# Side-chain swaps in a minibinder against YusO

The binder covers a surface formed by two short helices, a strand region and the neighbouring loops of the putative HTH-type transcriptional regulator YusO from Planctomycetota. Hydrophobic side chains lie among charged and polar groups on this surface. All structures and changes in binding described here are predicted rather than measured.

Target sequence: MSPNKKSEPTQDPRPLQQELKKKAPFTSPHQEAVLNVLRTSDQFQNRFCRLLRKYGLTGSQYNVLRILRGEGKPLPSLEIADRMIQVVPAITGLIDRLEKQGFVSRDRSTVDRRVVNVAITNKGLDVLEPLDRPVETLHKQLLKHLDRSELSQLNHLLEKARSRLDAADD

Starting binder, 70 residues: SVRPEIESIAYVLERNKREGFDDKAVRHFKYYVEENGISAAEARRALRRALREIKNPRVRRVLRRMARSL

Predicted starting complex, target first:
């Protein structure tokens, strides 16, 4: 019995300081956590970007189409913007490009004709359908090395981290 | 034109009172104006016209904030 010999092979995560070849320590655990989130987000976005490019979509275009399909009815651009994973300063241009590609259309609201809504078209639904399995597979592949408890904790900590960021101070 | 977007924002504001949403609406309109090359003067005129018809006090406050943000 060799209880003390740590025989378990591990693929230990590299500390962020080591990955960046940073000479000085982080100024705080807060700085380290913020930079870790930013680096992880960049790596995930790059993987989704490569996948979506094969289908002619950007990440933001895909997100808009998913929001409209998930809602099941037309939405004003402000509601689409509110539901985006990332802030899109040029949401109107994004919607214009989707409309030019035939993936969405603009119509007057049946509830209030002064309101212009954005609706997903059949062509937009058709471009999304073949992506459903590859996107789900990519989500799982990106985080397959985390167990259920770790994923639950990660979700809760990220949600907690964002909980105080919507305060108005302009 | 800018007026349909103002009316769409007003509609959404009336139906969404979540904390912080007013700030999102102000930023959204500012981005819309910039992206579409609408002058501050033109946008303010359209906001003033919309205020003649919109009665909801919260929506009116947000529209006034939009005008100041330009």

The binder's first helix runs past target Pro76 to Glu79 and Asp112 to Val116. Its second helix reaches from target Leu78 and Asp82 to the stretch from Pro89 to Gly93. Each variant is made from, and compared with, the best design so far, called the parent.

## p.Ile9Trp and p.Ala25Tyr

Combining p.Ile9Trp in the first helix with p.Ala25Tyr in the second gives a poorer predicted binder. In the parent, Ile9 rests against target Leu78 and Ala25 grazes it. The variant cannot be placed reliably, perhaps because two large rings crowd the same leucine.

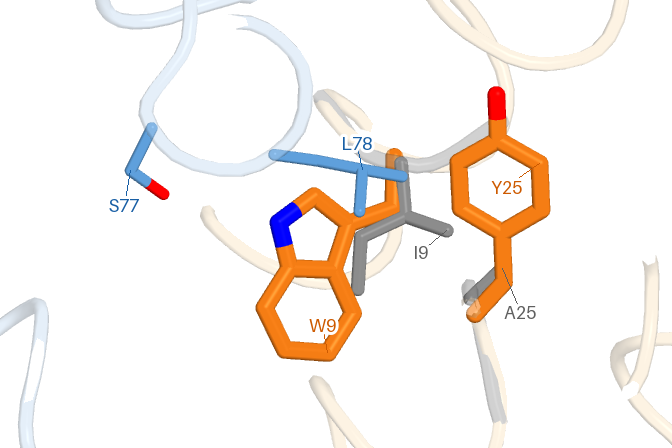
The p.Ile9Trp and p.Ala25Tyr variant is laid onto the parent's pose near target Ser77 and Leu78, with old side chains gray, new ones orange and target residues blue. Each close-up shows one of several predicted models, with close polar atoms joined by dashes; the text goes by what most predictions agree on, which may be fewer bonds.

## p.Glu19Pro and p.Tyr31Asn

With p.Glu19Pro in the connecting loop and p.Tyr31Asn in the second helix, the design is predicted to bind far better and becomes the parent. Asn31 keeps the tyrosine's packing against target Pro89 and adds a hydrogen bond to its backbone. Pro19 brushes target Asp166, whereas Glu19 has no lasting contact.

Elsewhere, binder Pro4 meets target Arg108, and binder Asn16 and Glu35 gain hydrogen bonds to target Glu79 and Thr92, respectively. Binder Tyr11 leaves target Asp112. The new amide or a stiffer loop could each help, but their effects are not separated.

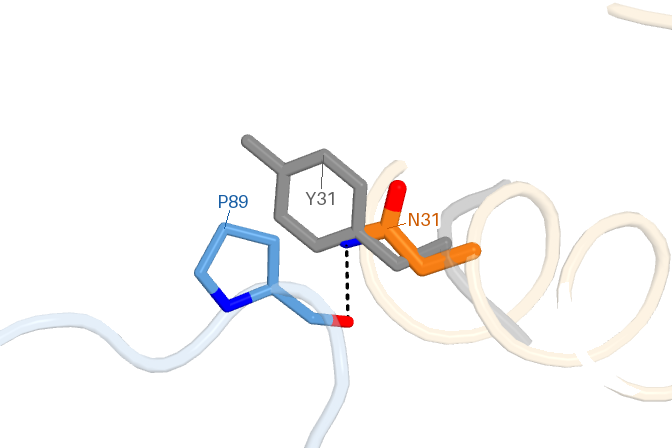
The p.Tyr31Asn swap is shown beside target Pro89.

## p.Ser8Pro

The first-helix swap p.Ser8Pro is far inferior by the score. Ser8 hydrogen-bonds to the backbone of target Val116, and the variant has no dependable bound arrangement. Proline lacks the hydroxyl and may also distort the helix.

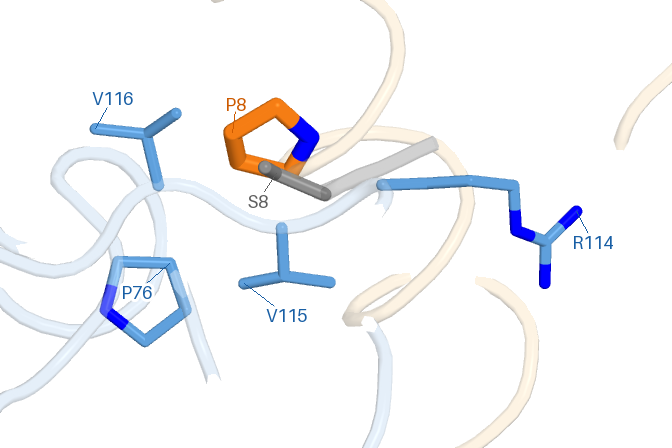
The p.Ser8Pro swap is shown with target Pro76, Arg114, Val115 and Val116.

## p.Pro4Tyr and p.His28Val

Together, p.Pro4Tyr and p.His28Val make a far poorer predicted binder. Pro4, early in the first helix, lies against target Arg108. His28, in the second, hydrogen-bonds to target Ser77 and packs against it and Leu78. Valine cannot supply that bond and suits helices less well, but the variant's placement is uncertain and neither swap can be singled out.

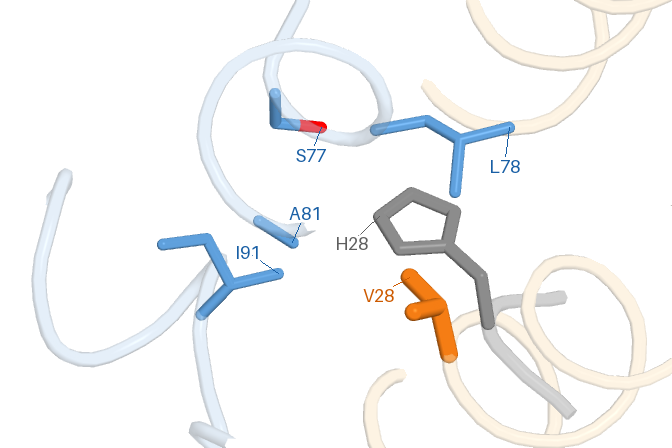
Target Ser77, Leu78, Ala81 and Ile91 are drawn around p.His28Val.

## p.Ser8Glu

The p.Ser8Glu variant is predicted to bind far worse. No trustworthy complex emerges. Glutamate is comfortable in helices, so helix distortion is unlikely to explain both results at this position. The likelier inference is that the backbone of target Val116 calls for a small hydrogen-bonding partner.

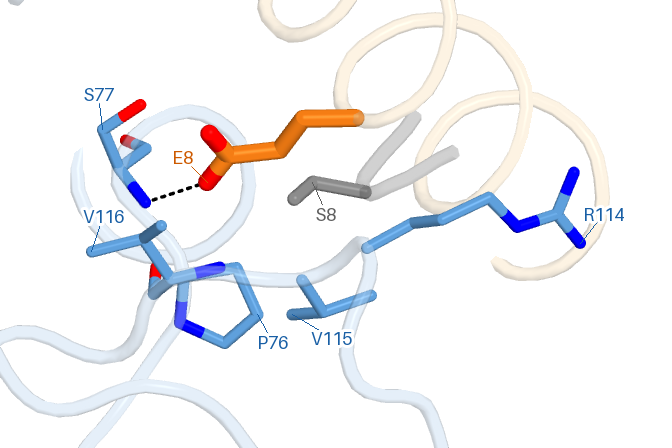
The p.Ser8Glu swap appears with target Pro76, Ser77 and Arg114 to Val116.

## p.Phe21Val

Early in the second helix, p.Phe21Val is inferior by the score. The phenyl ring covers target Leu78 and Asp82, whereas valine only skims Asp82. A new hydrogen bond from binder Asn16 to that aspartate apparently does not repay the lost packing.

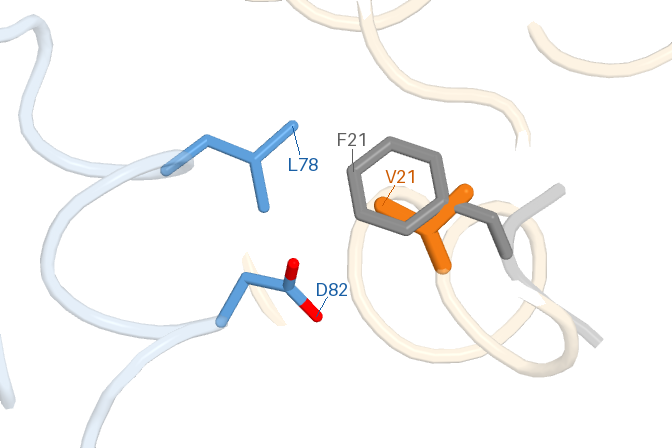
The p.Phe21Val swap is shown beside target Leu78 and Asp82.

## p.His28Met and p.Glu35Asn

Pairing p.His28Met with p.Glu35Asn in the second helix yields a far poorer predicted binder. In the parent, His28 engages target Ser77 and Leu78, while Glu35 lies against target Ala90 and Thr92 and bonds to the backbone of Thr92 and Gly93. The variant's position is unresolved. Methionine lacks histidine's polar ring and asparagine may be too short, so either could contribute.

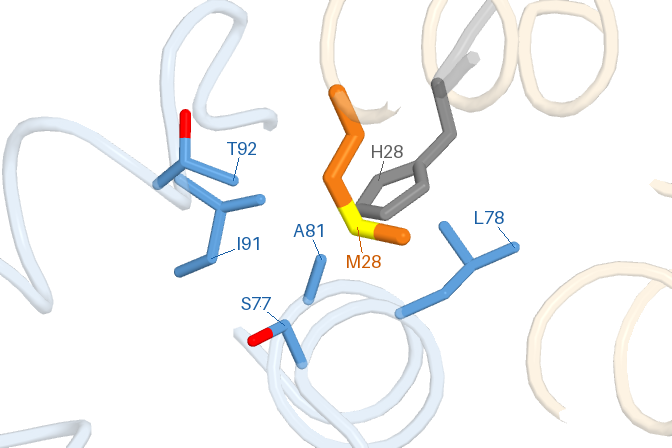
The p.His28Met swap appears with target Ser77, Leu78, Ala81, Ile91 and Thr92.

## p.Glu7Ala

With p.Glu7Ala in the first helix, predicted binding is about the same, and the parent stays. Alanine still touches target Arg114 but gives up the salt bridge, and binder Val12 loses contact with target Glu79. The charge pair seems to add little, as is common where water competes for both partners.

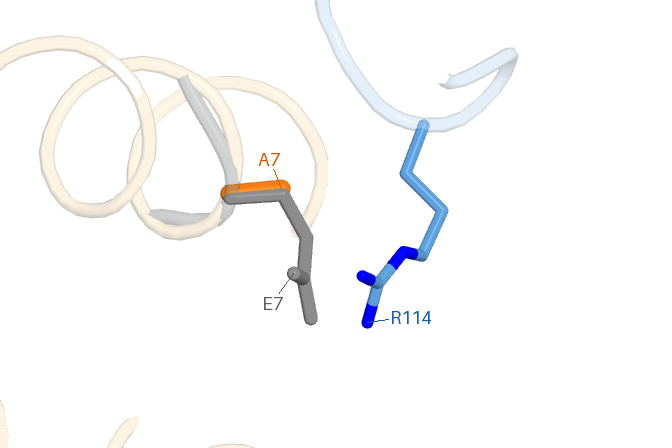
The p.Glu7Ala swap is shown beside target Arg114.

## p.Asn36Lys

At the end of the second helix, p.Asn36Lys gives a better predicted binder and is carried forward. Asparagine only grazes target Thr92, while lysine lies along it and forms a salt bridge with target Asp96. The added reach and positive charge appear to outweigh a lost hydrogen bond between binder Glu35 and target Thr92.

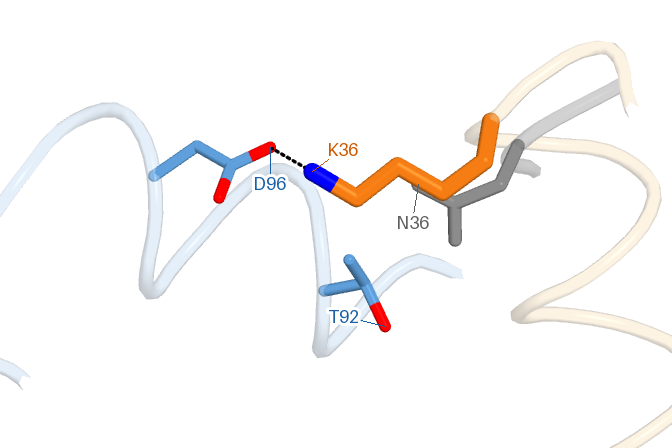
Target Thr92 and Asp96 are drawn with p.Asn36Lys.

## p.Pro4Trp, p.Glu7Met and p.Val12Phe

The first-helix combination of p.Pro4Trp, p.Glu7Met and p.Val12Phe is far inferior by the score. Trp4 adds target Val116 to the existing Arg108 contact, and Met7 touches target Arg114 without a salt bridge. Phe12 keeps target Leu78 but trades Pro76 for Glu79 and Asp82.

Although binder Glu53 gains a salt bridge to target Arg114, binder Arg18, Phe21 and Glu35 lose their respective links to target Asp82, Leu78 and the Thr92 backbone. The extra bulk may displace established contacts.

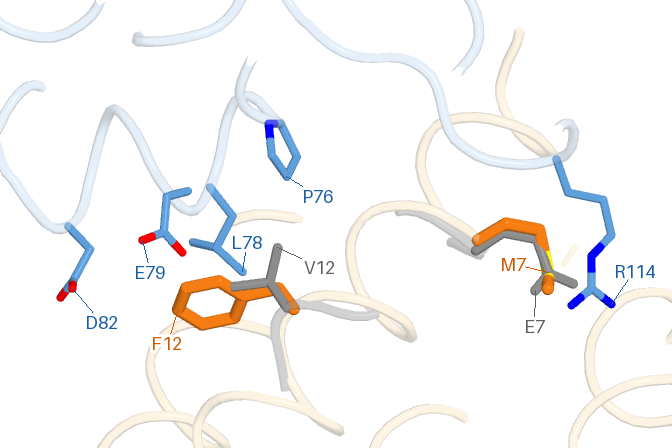
The p.Val12Phe and p.Glu7Met swaps appear with target Pro76, Leu78, Glu79, Asp82 and Arg114.

## p.Val12Ile, p.Arg18Ser and p.His28Tyr

A variant carrying p.Val12Ile, p.Arg18Ser and p.His28Tyr is predicted to bind far worse. Ile12 adds contact with target Glu79, but Ser18, in the loop, forfeits the salt bridge to target Asp82. Tyr28 extends its packing to target Ala81 and Ile91 while losing the hydrogen bond to Ser77. Binder Pro4 also leaves target Arg108, and binder Glu5 and Glu7 lose their polar links to target Ser77 and Arg114. Wider packing seems unable to cover these combined losses.

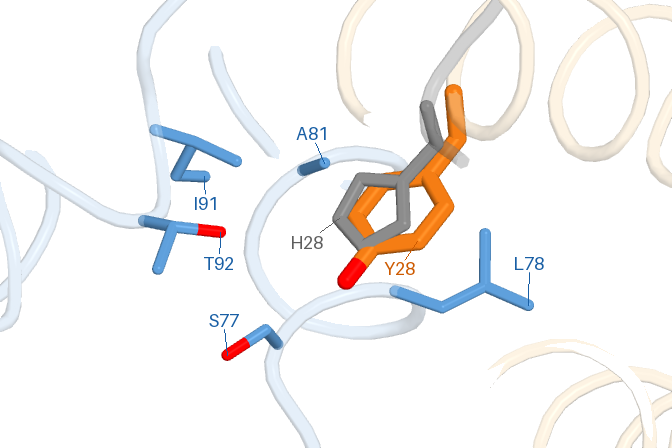
The p.His28Tyr swap is shown with target Ser77, Leu78, Ala81, Ile91 and Thr92.

## p.Asn16Gly

The loop swap p.Asn16Gly produces a poorer predicted binder. Asn16 hydrogen-bonds to target Glu79, whereas glycine makes no persistent contact. Either the missing side chain or a more flexible loop could be responsible.

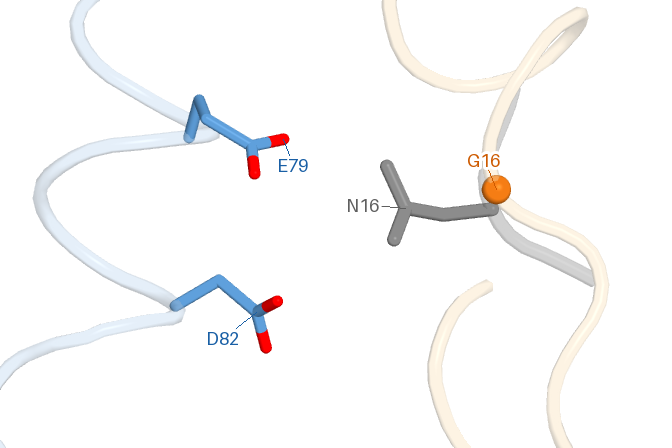
Target Glu79 and Asp82 are drawn near p.Asn16Gly.

## p.Pro4Ser, p.Glu7Phe and p.Arg27Trp

The variant with p.Pro4Ser, p.Glu7Phe and p.Arg27Trp is superior by the score and becomes the parent. In the second helix, Trp27 lies against target Val87 and Pro89, where arginine has no stable contact. Phe7 keeps the packing against target Arg114 without the salt bridge. Ser4 replaces proline's packing against target Arg108 with light touches on Arg108, Arg114 and Val116.

Target Arg114 also gains a salt bridge with binder Glu53, in the third helix, and a possibly repulsive contact with binder Arg3. Burial of hydrophobic surface by tryptophan is a plausible source of the gain, though no variant isolates it.

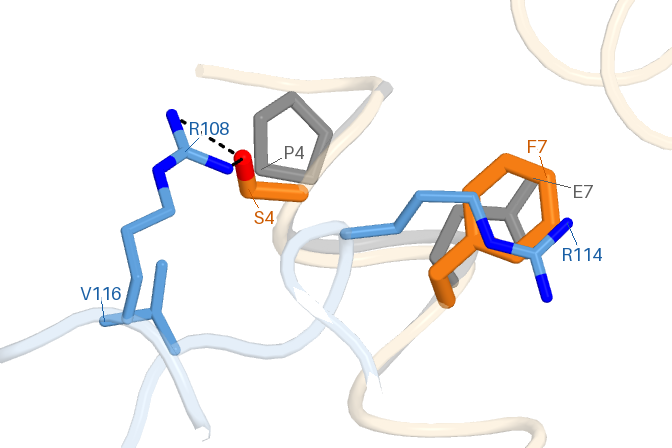
The p.Pro4Ser and p.Glu7Phe swaps appear with target Arg108, Arg114 and Val116.

## p.Trp27Tyr, p.Tyr32Glu and p.Glu35Arg

With p.Trp27Tyr, p.Tyr32Glu and p.Glu35Arg in the second helix, the design is predicted to bind worse. The smaller Tyr27 retains target Pro89 but not Val87. Glu32 keeps contact with target Thr92 and adds a hydrogen bond. Arg35 bonds to that threonine and pairs with target Asp96, but lacks glutamate's backbone bonds to Thr92 and Gly93. The new polar contacts may be worth less than the lost packing and backbone bonds.

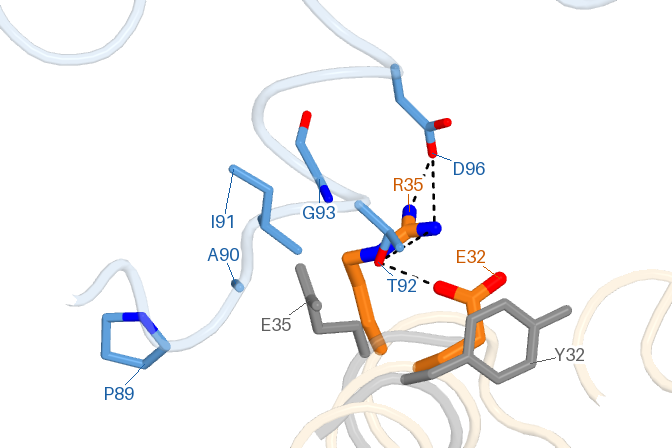
The p.Glu35Arg and p.Tyr32Glu swaps are shown with target Pro89 to Gly93 and Asp96.

## p.Asn16Thr

By the score, p.Asn16Thr is about level with the parent, which is retained. Threonine only brushes target Glu79, so asparagine's hydrogen bond appears dispensable. This makes loop flexibility the more plausible explanation for the glycine result.

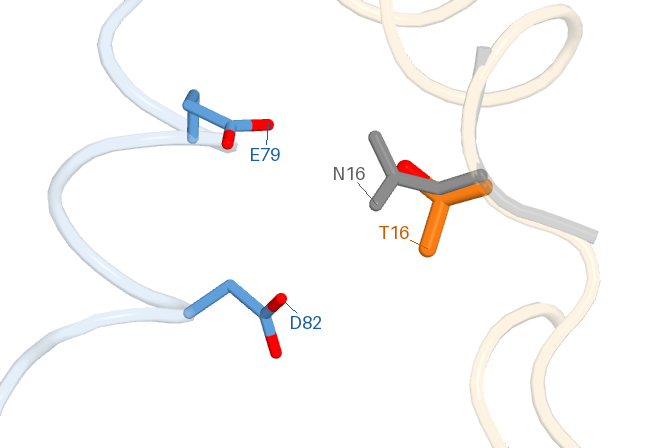
The p.Asn16Thr swap is shown near target Glu79 and Asp82.

## p.Lys24Phe and p.His28Tyr

The second-helix pair p.Lys24Phe and p.His28Tyr leaves predicted binding essentially unchanged and is not kept. Phe24 exchanges a salt bridge with target Asp82 for packing against Leu78, Ala81 and Asp82. Tyr28 again reaches target Ala81 and Ile91, and both it and binder Glu5 lack the parent's hydrogen bonds to target Ser77. Binder Asn16 switches from target Glu79 to Asp82, and binder Arg3 stops packing against target Arg114. Added packing may balance the polar losses, and tyrosine at position 28 is tolerated in this setting.

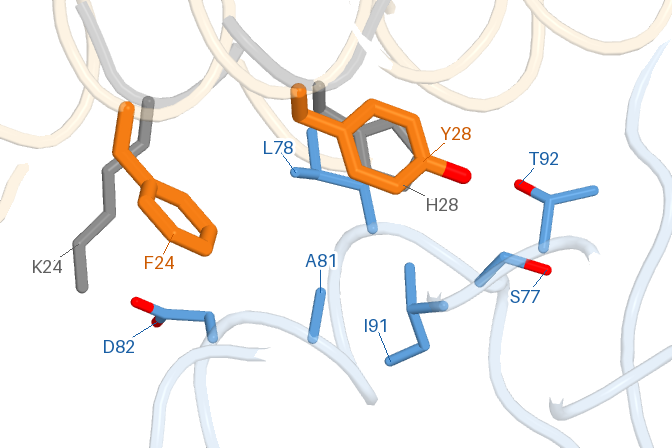
The p.His28Tyr and p.Lys24Phe swaps appear with target Ser77, Leu78, Ala81, Asp82, Ile91 and Thr92.

## The resulting design and its interface

The best design carries p.Pro4Ser, p.Glu7Phe, p.Glu19Pro, p.Arg27Trp, p.Tyr31Asn and p.Asn36Lys. It is a far better predicted binder than the start, and its interface is modelled with confidence.

Final sequence: SVRSEIFSIAYVLERNKRPGFDDKAVWHFKNYVEEKGISAAEARRALRRALREIKNPRVRRVLRRMARSL

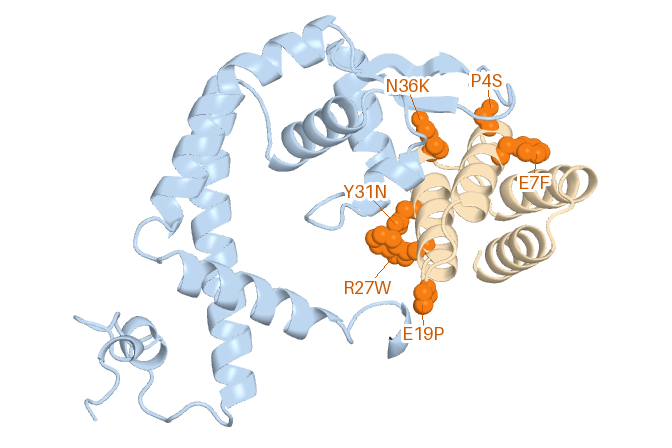
The whole final complex is shown with the target pale blue, the binder pale orange and side chains that differ from the start as orange spheres.

Judged by single swaps, the predictions favor a binder with a small serine at position 8 facing the target Val116 backbone, a large hydrophobic ring at 21 over target Leu78, and a long positive side chain at 36 reaching target Asp96. Combined swaps give less direct support to binder Trp27 and Asn31 around target Pro89, Glu35 at the backbone of target Thr92 and Gly93, and Arg18 beside target Asp82. They also suggest keeping aliphatic side chains at binder positions 9 and 12, and a ring at 28, around target Leu78.

Binder position 7 need not be charged, and position 16 accepts threonine. For predicted binding, the changes to avoid are proline or glutamate at 8, glycine at 16, a smaller side chain at 21 and, more tentatively, bulky rings at 9, 12 or 25.